Interviewer: The target is the PaREP1 domain containing protein from Pyrobaculum, with this sequence: MGELCVVEVLDRPLPRPADVSYVEARLLEALVEARLALRFLRGGLVRNAAGKAFQAWKALLAALLRLELERLMAIVRTDEERRWLESKAVPRVPTTRMKELSRLLKEAGHEAITAWTDKALNLHDYQYHGPDPDMALSKYATKESAAADVVELLQELVKRVEALKKRIKWGEELEKALEEVKKSLSL

The starting design is an 88-residue minibinder: GKSPEKEELLSLLIGSFASDLRNYVGFYVYDNKDDEDYKDAYKIIDTYPADAEFIIDGDKATIKHPEAELFSEFFKELKEQIEELLKE

In silico complex, binder last:
């Protein structure tokens, strides 16, 4: 099989969150964004790489929120929260609520996902502010330190996607995308 | 002239534009959910920003989009990223 075309995959409309294919589509998006992040990283464009790594992680959270939705509905306490989860959290994964959503996913069994989500949010800040020696607007004094976190976050993304294979319909396209990310990471 | 590596990276940056805008709007719109002006941002996510035009002239970029005023900070930052790539 040939290499997946990153732009073609990213241009596909997402299925509705209720569709059976939503989780697989979001995982494919996560892997393709990860591949793009590593391409930018190799080209020395660390701000772009950080942004794509953040987008990859956000797509992973979207997949996990949908996969765990029944458990999350049981964890939250009000009908308003349940409606918000279904109508906004799953389809949008609002950045300002990602810490809260990661805590819910931790309660649903996703160990340490809160710490990795904080790393993704630090890379989101780096996308907009670049290196900041005073660490007032970004947690990275140097681009080398942000580049290291891009790699670490994407290695963790690969681990978590691999752990999901048994819970979803794992197709040929997802396998190809995963193999391409692992090759770029030298795994 | 631009190297083949830079041309590929430029093509990827522009080609991922719709995904980038979708993620920007998810951040921006959530923080301003009670502002009527931000309801139009959800429409753009759902209808794709297919009408963007990217004009490259040397080391300068111009990005035209029918909703450019609504998302002016996003397009300002995208323009800066493109121009940084062009300078090398």
């Amino acid at each position: 099989m040939g290499e997946l075309c990153v732009v073609e995959v990213l241009d596909r409309p997402l299925p509705r969150p209720a569709d059976v294919s939503y989780v697989e589509a979001r995982l494919l998006e996560a892997l393709v964004e990860a591949r793009l992040a590593l391409r930018f990283l190799r080209g020395g464009l660390v701000r772009n790489a950080a942004g794509k790594a953040f987008q990859a992680w956000k797509a992973l959270l979207a997949a996990l929120l949908r996969l765990e939705l029944e458990r999350l509905m049981a964890i939250v306490r009000t009908d308003e929260e349940r409606r918000w989860l279904e109508s906004k959290a799953v389809p949008r994964v609002p950045t300002t609520r990602m810490k809260e959503l990661s805590r819910l996913l931790k309660e649903a069994g996703h160990e340490a996902i809160t710490a990795w989500t904080d790393k993704a949010l630090n890379l989101h800040d780096y996308q907009y502010h670049g290196p900041d020696p005073d660490m007032a607007l970004s947690k990275y004094a140097t681009k080398e330190s942000a580049a290291a976190d891009v790699v670490e976050l994407l290695q963790e993304l690969v681990k978590r996607v691999e752990a999901l294979k048994k819970r979803i319909k794992w197709g040929e396209e997802l396998e190809k995308a995963l193999e391409e990310v692992k090759k770029s990471l030298s795994l | 002239g631009k190297s083949p590596e830079k041309e590929e990276l430029l093509s990827l940056l522009i080609g991922s534009f719709a995904s980038d805008l979708r993620n920007y709007v998810g951040f921006y719109v959530y923080d301003n959910k009670d502002d009527e002006d931000y309801k139009d941002a959800y429409k753009i996510i759902d209808t794709y920003p297919a009408d963007a035009e990217f004009i490259i002239d040397g080391d300068k970029a111009t990005i035209k989009h029918p909703e450019a005023e609504l998302f002016s900070e996003f397009f300002k930052e995208l323009k800066e990223q493109i121009e940084e790539l062009l300078k090398e």

Where do they meet?

Designer: On a mostly helical surface. The binder's first helix runs from a nonpolar patch around target Leu36 and Phe40, past Lys52 and Gln55, to Thr95. Its second helix meets target Arg92, and its third reaches target Leu45 and Asn48. All structures and binding effects here, however plausible, are predictions rather than measurements.

Interviewer: Taking that design as the parent sequence, what does Arg22Ala do in the first helix?

Designer: Computed binding goes down. Binder Arg22 has no stable target contact, yet with alanine the binder cannot be placed reliably. The contacts don't explain the loss.

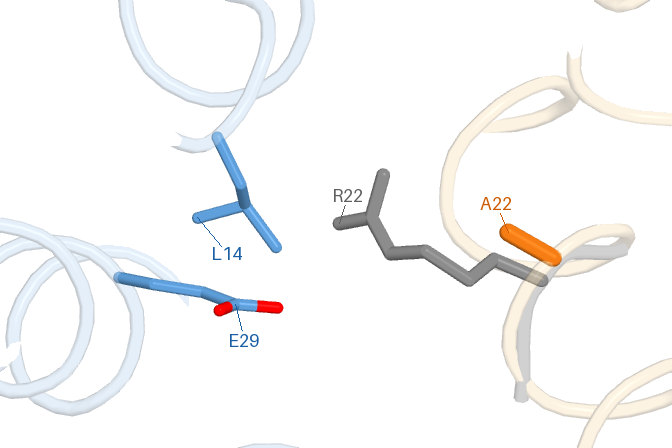
Arg22Ala is overlaid on the parent pose near target Leu14 and Glu29, with the old side chain gray, the new one orange and target residues blue. Throughout, dashed lines are the polar contacts of just the one model drawn; the description keeps to bonds found in a majority of the models.

Interviewer: And Glu5Tyr, near the start of that helix?

Designer: It lowers computed binding too. The glutamate only grazes target Arg39, and the tyrosine design has an uncertain pose. A negative charge may suit that neighborhood better than a bulky ring.

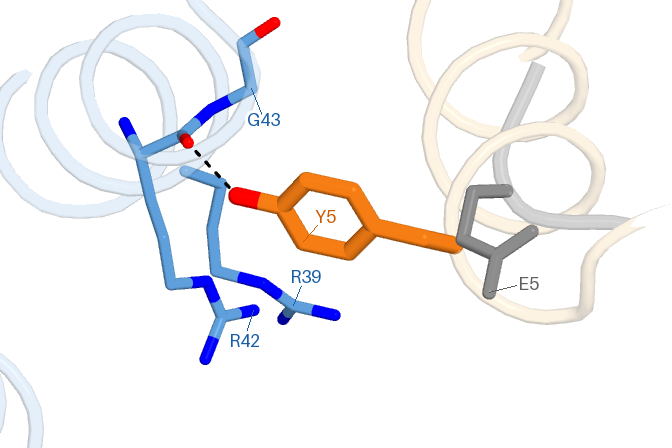
Glu5Tyr is shown with target Arg39, Arg42 and Gly43.

Interviewer: What about Leu85Phe in the third helix?

Designer: Computed binding holds about level. Either side chain rests against target Leu45. Binder Leu12 gains packing with target Phe40, and binder Ser19 a hydrogen bond to target Lys52, without a clear benefit. Leucine stays.

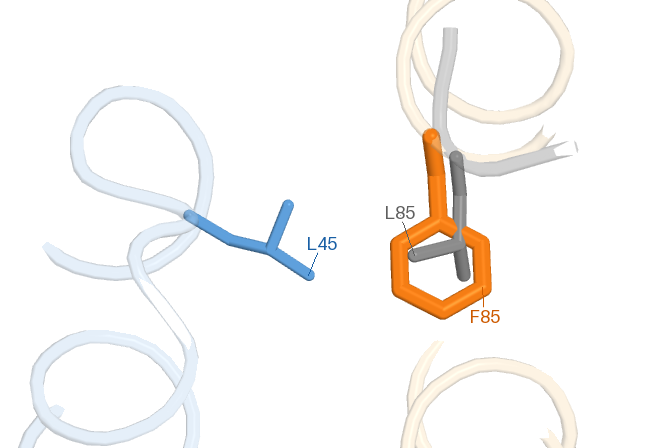
Leu85Phe is shown beside target Leu45.

Interviewer: And Leu85Ile?

Designer: Again, computed binding hardly moves, so the parent sequence stands. Isoleucine also meets target Leu45, suggesting that this contact accepts several nonpolar shapes.

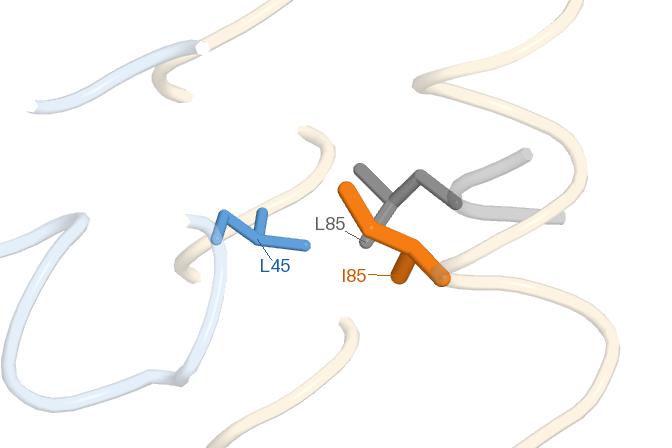
Leu85Ile is shown beside target Leu45.

Interviewer: What happens with Phe27Asp in the first helix and Tyr42Asp in the second?

Designer: Computed binding goes up sharply. Binder Phe27 simply lies against target Thr95. Aspartate keeps that contact, hydrogen-bonds to the threonine's side chain and backbone, and forms a salt bridge with target Lys58. At binder position 42, packing against target Arg92 becomes a salt bridge.

Carboxylates probably complement this positive region better than aromatic rings, though neither replacement can be credited alone. This design becomes the parent sequence.

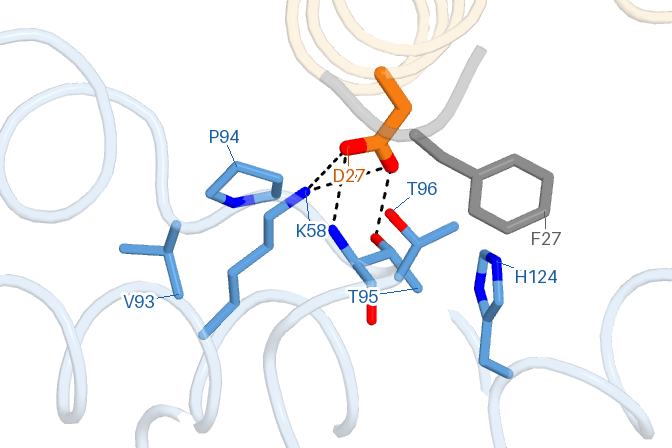
Phe27Asp is shown with target residues including Lys58, Pro94 and Thr95.

Interviewer: How do Tyr30Phe and Asp31Leu fare, late in the first helix?

Designer: Computed binding falls steeply, and both are left behind. Without its hydroxyl, binder residue 30 loses hydrogen bonds to target Trp84 and Arg97. It also leaves target Lys88, while still touching Pro94 and Arg97. Binder Leu31 presses against target Thr96, which the aspartate only brushed. The whole binder shifts, and its Ser19 and Arg22 lose hydrogen bonds to the target, so the cause is hard to localize.

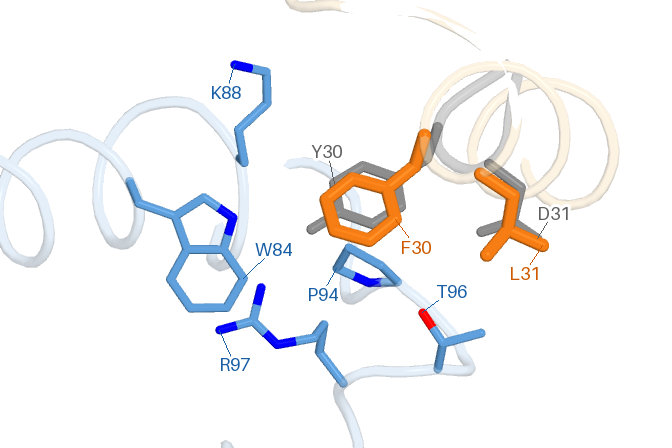
Tyr30Phe and Asp31Leu are shown with target Trp84, Lys88, Pro94, Thr96 and Arg97.

Interviewer: What about Tyr30Gly with Gln81Ser in the third helix?

Designer: Computed binding is about unchanged, and neither is kept. Glycine gives up the tyrosine's contacts except for a faint touch on target Pro94. Serine preserves the glutamine's hydrogen bond to target Asn48 but not its packing. Binder Tyr30 thus looks dispensable here, so its lost hydrogen bonds alone are unlikely to explain the previous design.

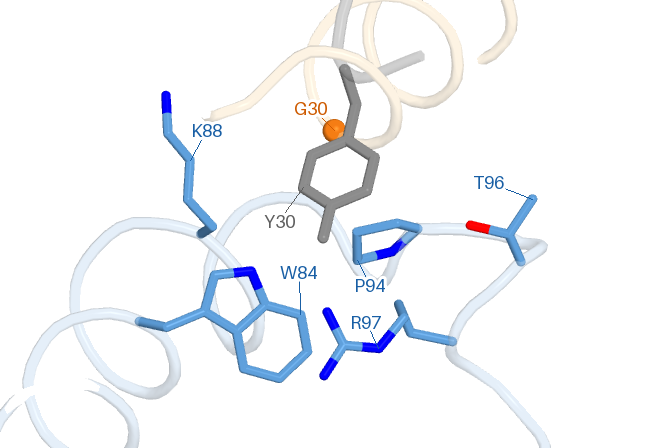
Tyr30Gly is shown with target Trp84, Lys88, Pro94, Thr96 and Arg97.

Interviewer: And Leu13Ile in the first helix?

Designer: Computed binding goes up, and isoleucine enters the parent sequence. Both isomers contact target Phe40, but branching nearer the backbone may fit better. Meanwhile, target Arg47 trades a salt bridge with binder Glu77 for bridges with binder Glu80 and Glu84, so the benefit could be indirect.

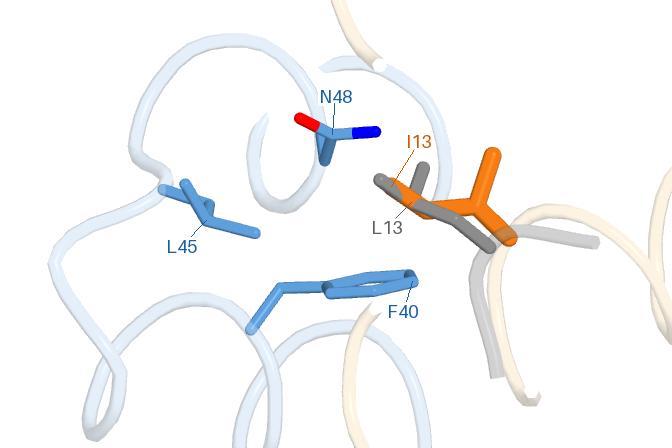
Leu13Ile is shown with target Phe40, Leu45 and Asn48.

Interviewer: What comes of pairing Leu12Glu with Gln81Tyr?

Designer: A large drop in computed binding, so the parent sequence stays. In the first helix, Leu12 nestles against target Glu3, Leu36 and Phe40. Glutamate loses Glu3 and Phe40 and pairs with target Arg39, which loses its bridge to binder Glu5. Binder Tyr81 hydrogen-bonds to target Gln127 instead of Asn48. Putting charge into a nonpolar patch may be costly, but the bulkier tyrosine could contribute too.

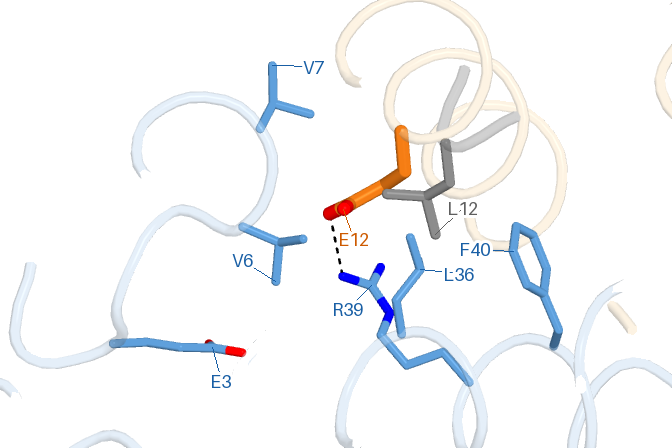
Leu12Glu is shown with target residues including Val7, Leu36, Arg39 and Phe40.

Interviewer: And Leu9Asp with Asp20Lys, both in the first helix?

Designer: Computed binding goes far down, with no dependable pose, and neither carries forward. Binder Leu9 covers target Arg39, Phe40 and Leu45, while binder Asp20 pairs with target Lys52, despite lying near Glu33. Lost nonpolar packing and repulsion between lysines are both plausible causes.

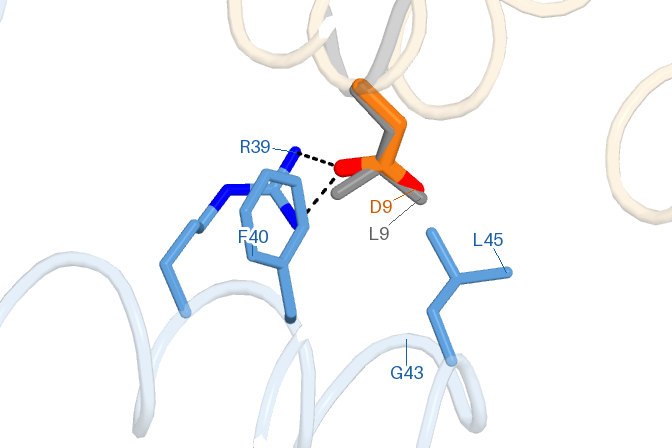
Leu9Asp is shown with target Arg39, Phe40, Gly43 and Leu45.

Interviewer: What do Glu77Lys and Glu84Gln do in the third helix?

Designer: They leave computed binding much the same and aren't retained. Like the glutamate, binder Lys77 leans on target Tyr128. It adds a hydrogen bond to that residue's backbone, but brings positive charge near target Arg47. Binder Gln84 loses the salt bridge to that arginine. The gains and losses may cancel.

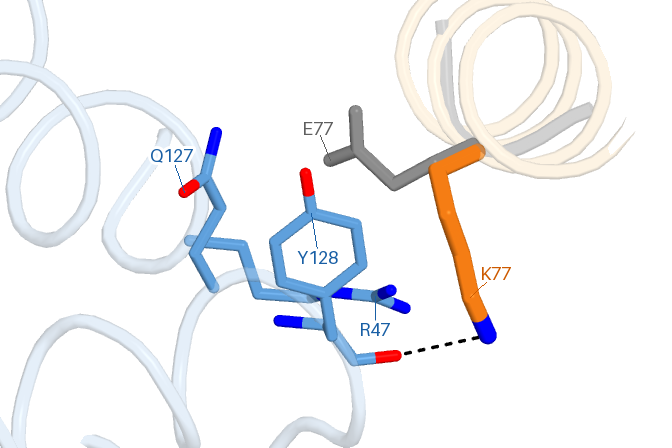
Glu77Lys is shown with target Arg47, Gln127 and Tyr128.

Interviewer: How about Glu88Leu, at the binder's tail?

Designer: Computed binding rises, making this the parent sequence. Glutamate has no lasting target contact, whereas leucine lightly touches target Gly43 and Leu45, perhaps extending the nonpolar interface. Binder Glu73 also gains contact with target Tyr128, while binder Glu84 loses its salt bridge, so the explanation is tentative.

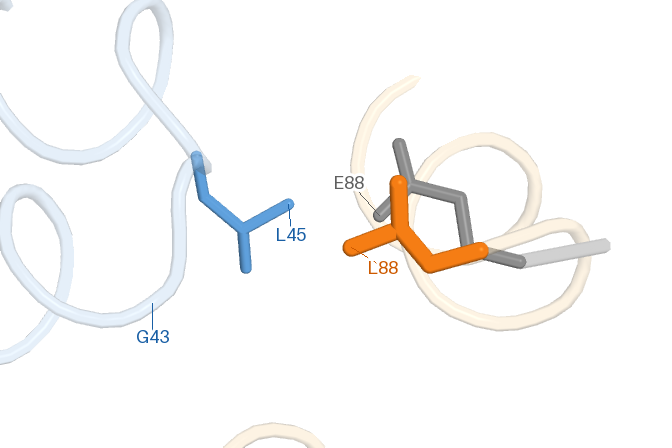
Glu88Leu is shown with target Gly43 and Leu45.

Interviewer: And Asp35Val, in the loop after the first helix?

Designer: Computed binding goes down, so aspartate remains. It forms a salt bridge with target Lys88, while valine finds no regular partner. Binder Ile45 also loses contact with target Arg92. The charge pair probably helps secure this end of the interface.

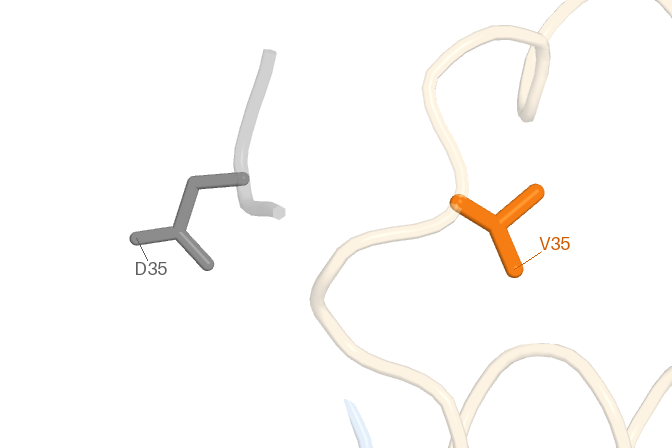
Asp35Val is shown with the parent binder overlaid on the new pose and no target residue close enough to draw.

Interviewer: What about Leu21Phe in the first helix together with Glu77Ala?

Designer: Computed binding goes up, and both join the parent sequence. Neither side chain at binder position 21 consistently touches the target. Binder Ala77 keeps contact with target Tyr128 but loses Gln127. Elsewhere, binder Ile13, Tyr24 and Asp31 gain contacts with target Asn48, Tyr128 and Thr96, respectively, while some other packing disappears. The helices may settle differently, but the replacements' effects can't be separated.

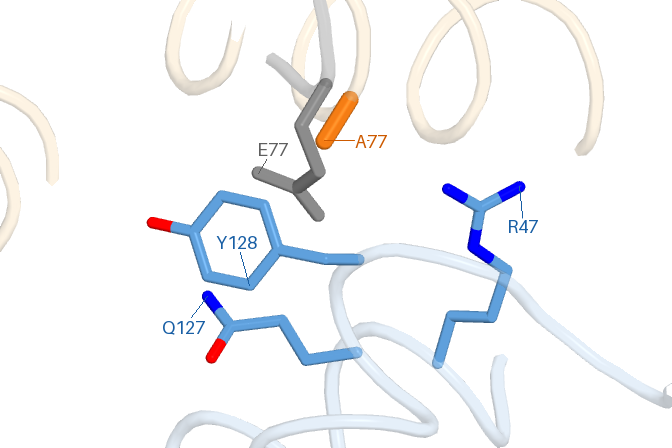
Glu77Ala is shown with target Arg47, Gln127 and Tyr128.

Interviewer: And Asn23His in the first helix, with Asp51Glu in a loop?

Designer: Computed binding stays roughly level, so neither is adopted. Histidine keeps the asparagine's packing and hydrogen bond with target Gln55, and adds a hydrogen bond to target Glu29 without evident benefit. Binder position 51 makes no persistent contact either way.

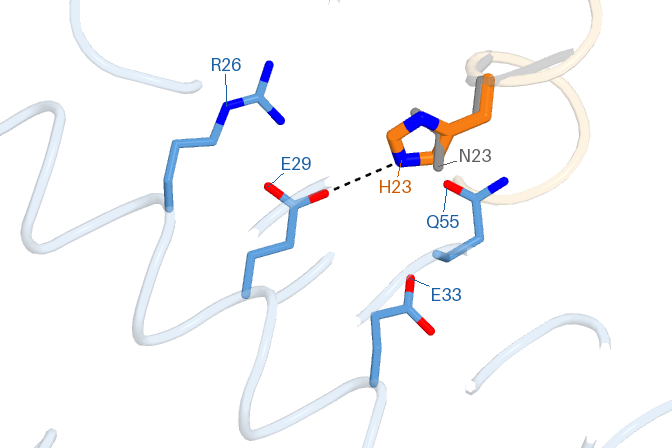
Asn23His is shown with target Arg26, Glu29, Glu33 and Gln55.

Interviewer: Which design ranks highest overall?

Designer: The one carrying Leu13Ile, Leu21Phe, Phe27Asp, Tyr42Asp, Glu77Ala and Glu88Leu. Its computed binding is far above the start's, and its interface is confidently predicted.

Its sequence is: GKSPEKEELLSLIIGSFASDFRNYVGDYVYDNKDDEDYKDADKIIDTYPADAEFIIDGDKATIKHPEAELFSEFFKALKEQIEELLKL

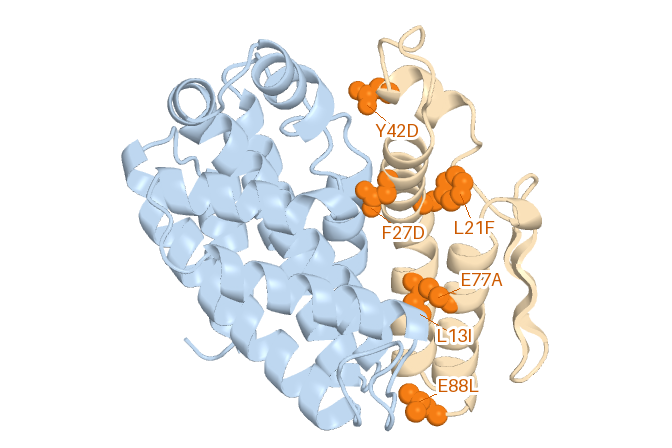
The final complex shows the target in pale blue and the binder in pale orange, with side chains that differ from the start as orange spheres.

Interviewer: So what does this target want from a binder?

Designer: The predictions favor nonpolar side chains at binder positions 9, 12 and 13 around target Phe40, with isoleucine preferred to leucine at 13, and at positions 85 and 88 near target Leu45. They favor carboxylates facing the target's positive residues, above all binder Asp27 and Asp42 together, opposite Lys58 and Arg92. They also support keeping binder Glu5 and Asp35, and pairing Phe21 with Ala77.

Binder Asn23 and Gln81 supply hydrogen bonds, with some room for other polar residues. The predictions argue against alanine at binder position 22 and, on evidence from paired replacements only, against charge at 9 or 12, lysine at 20, tyrosine at 81, and Phe30 combined with Leu31.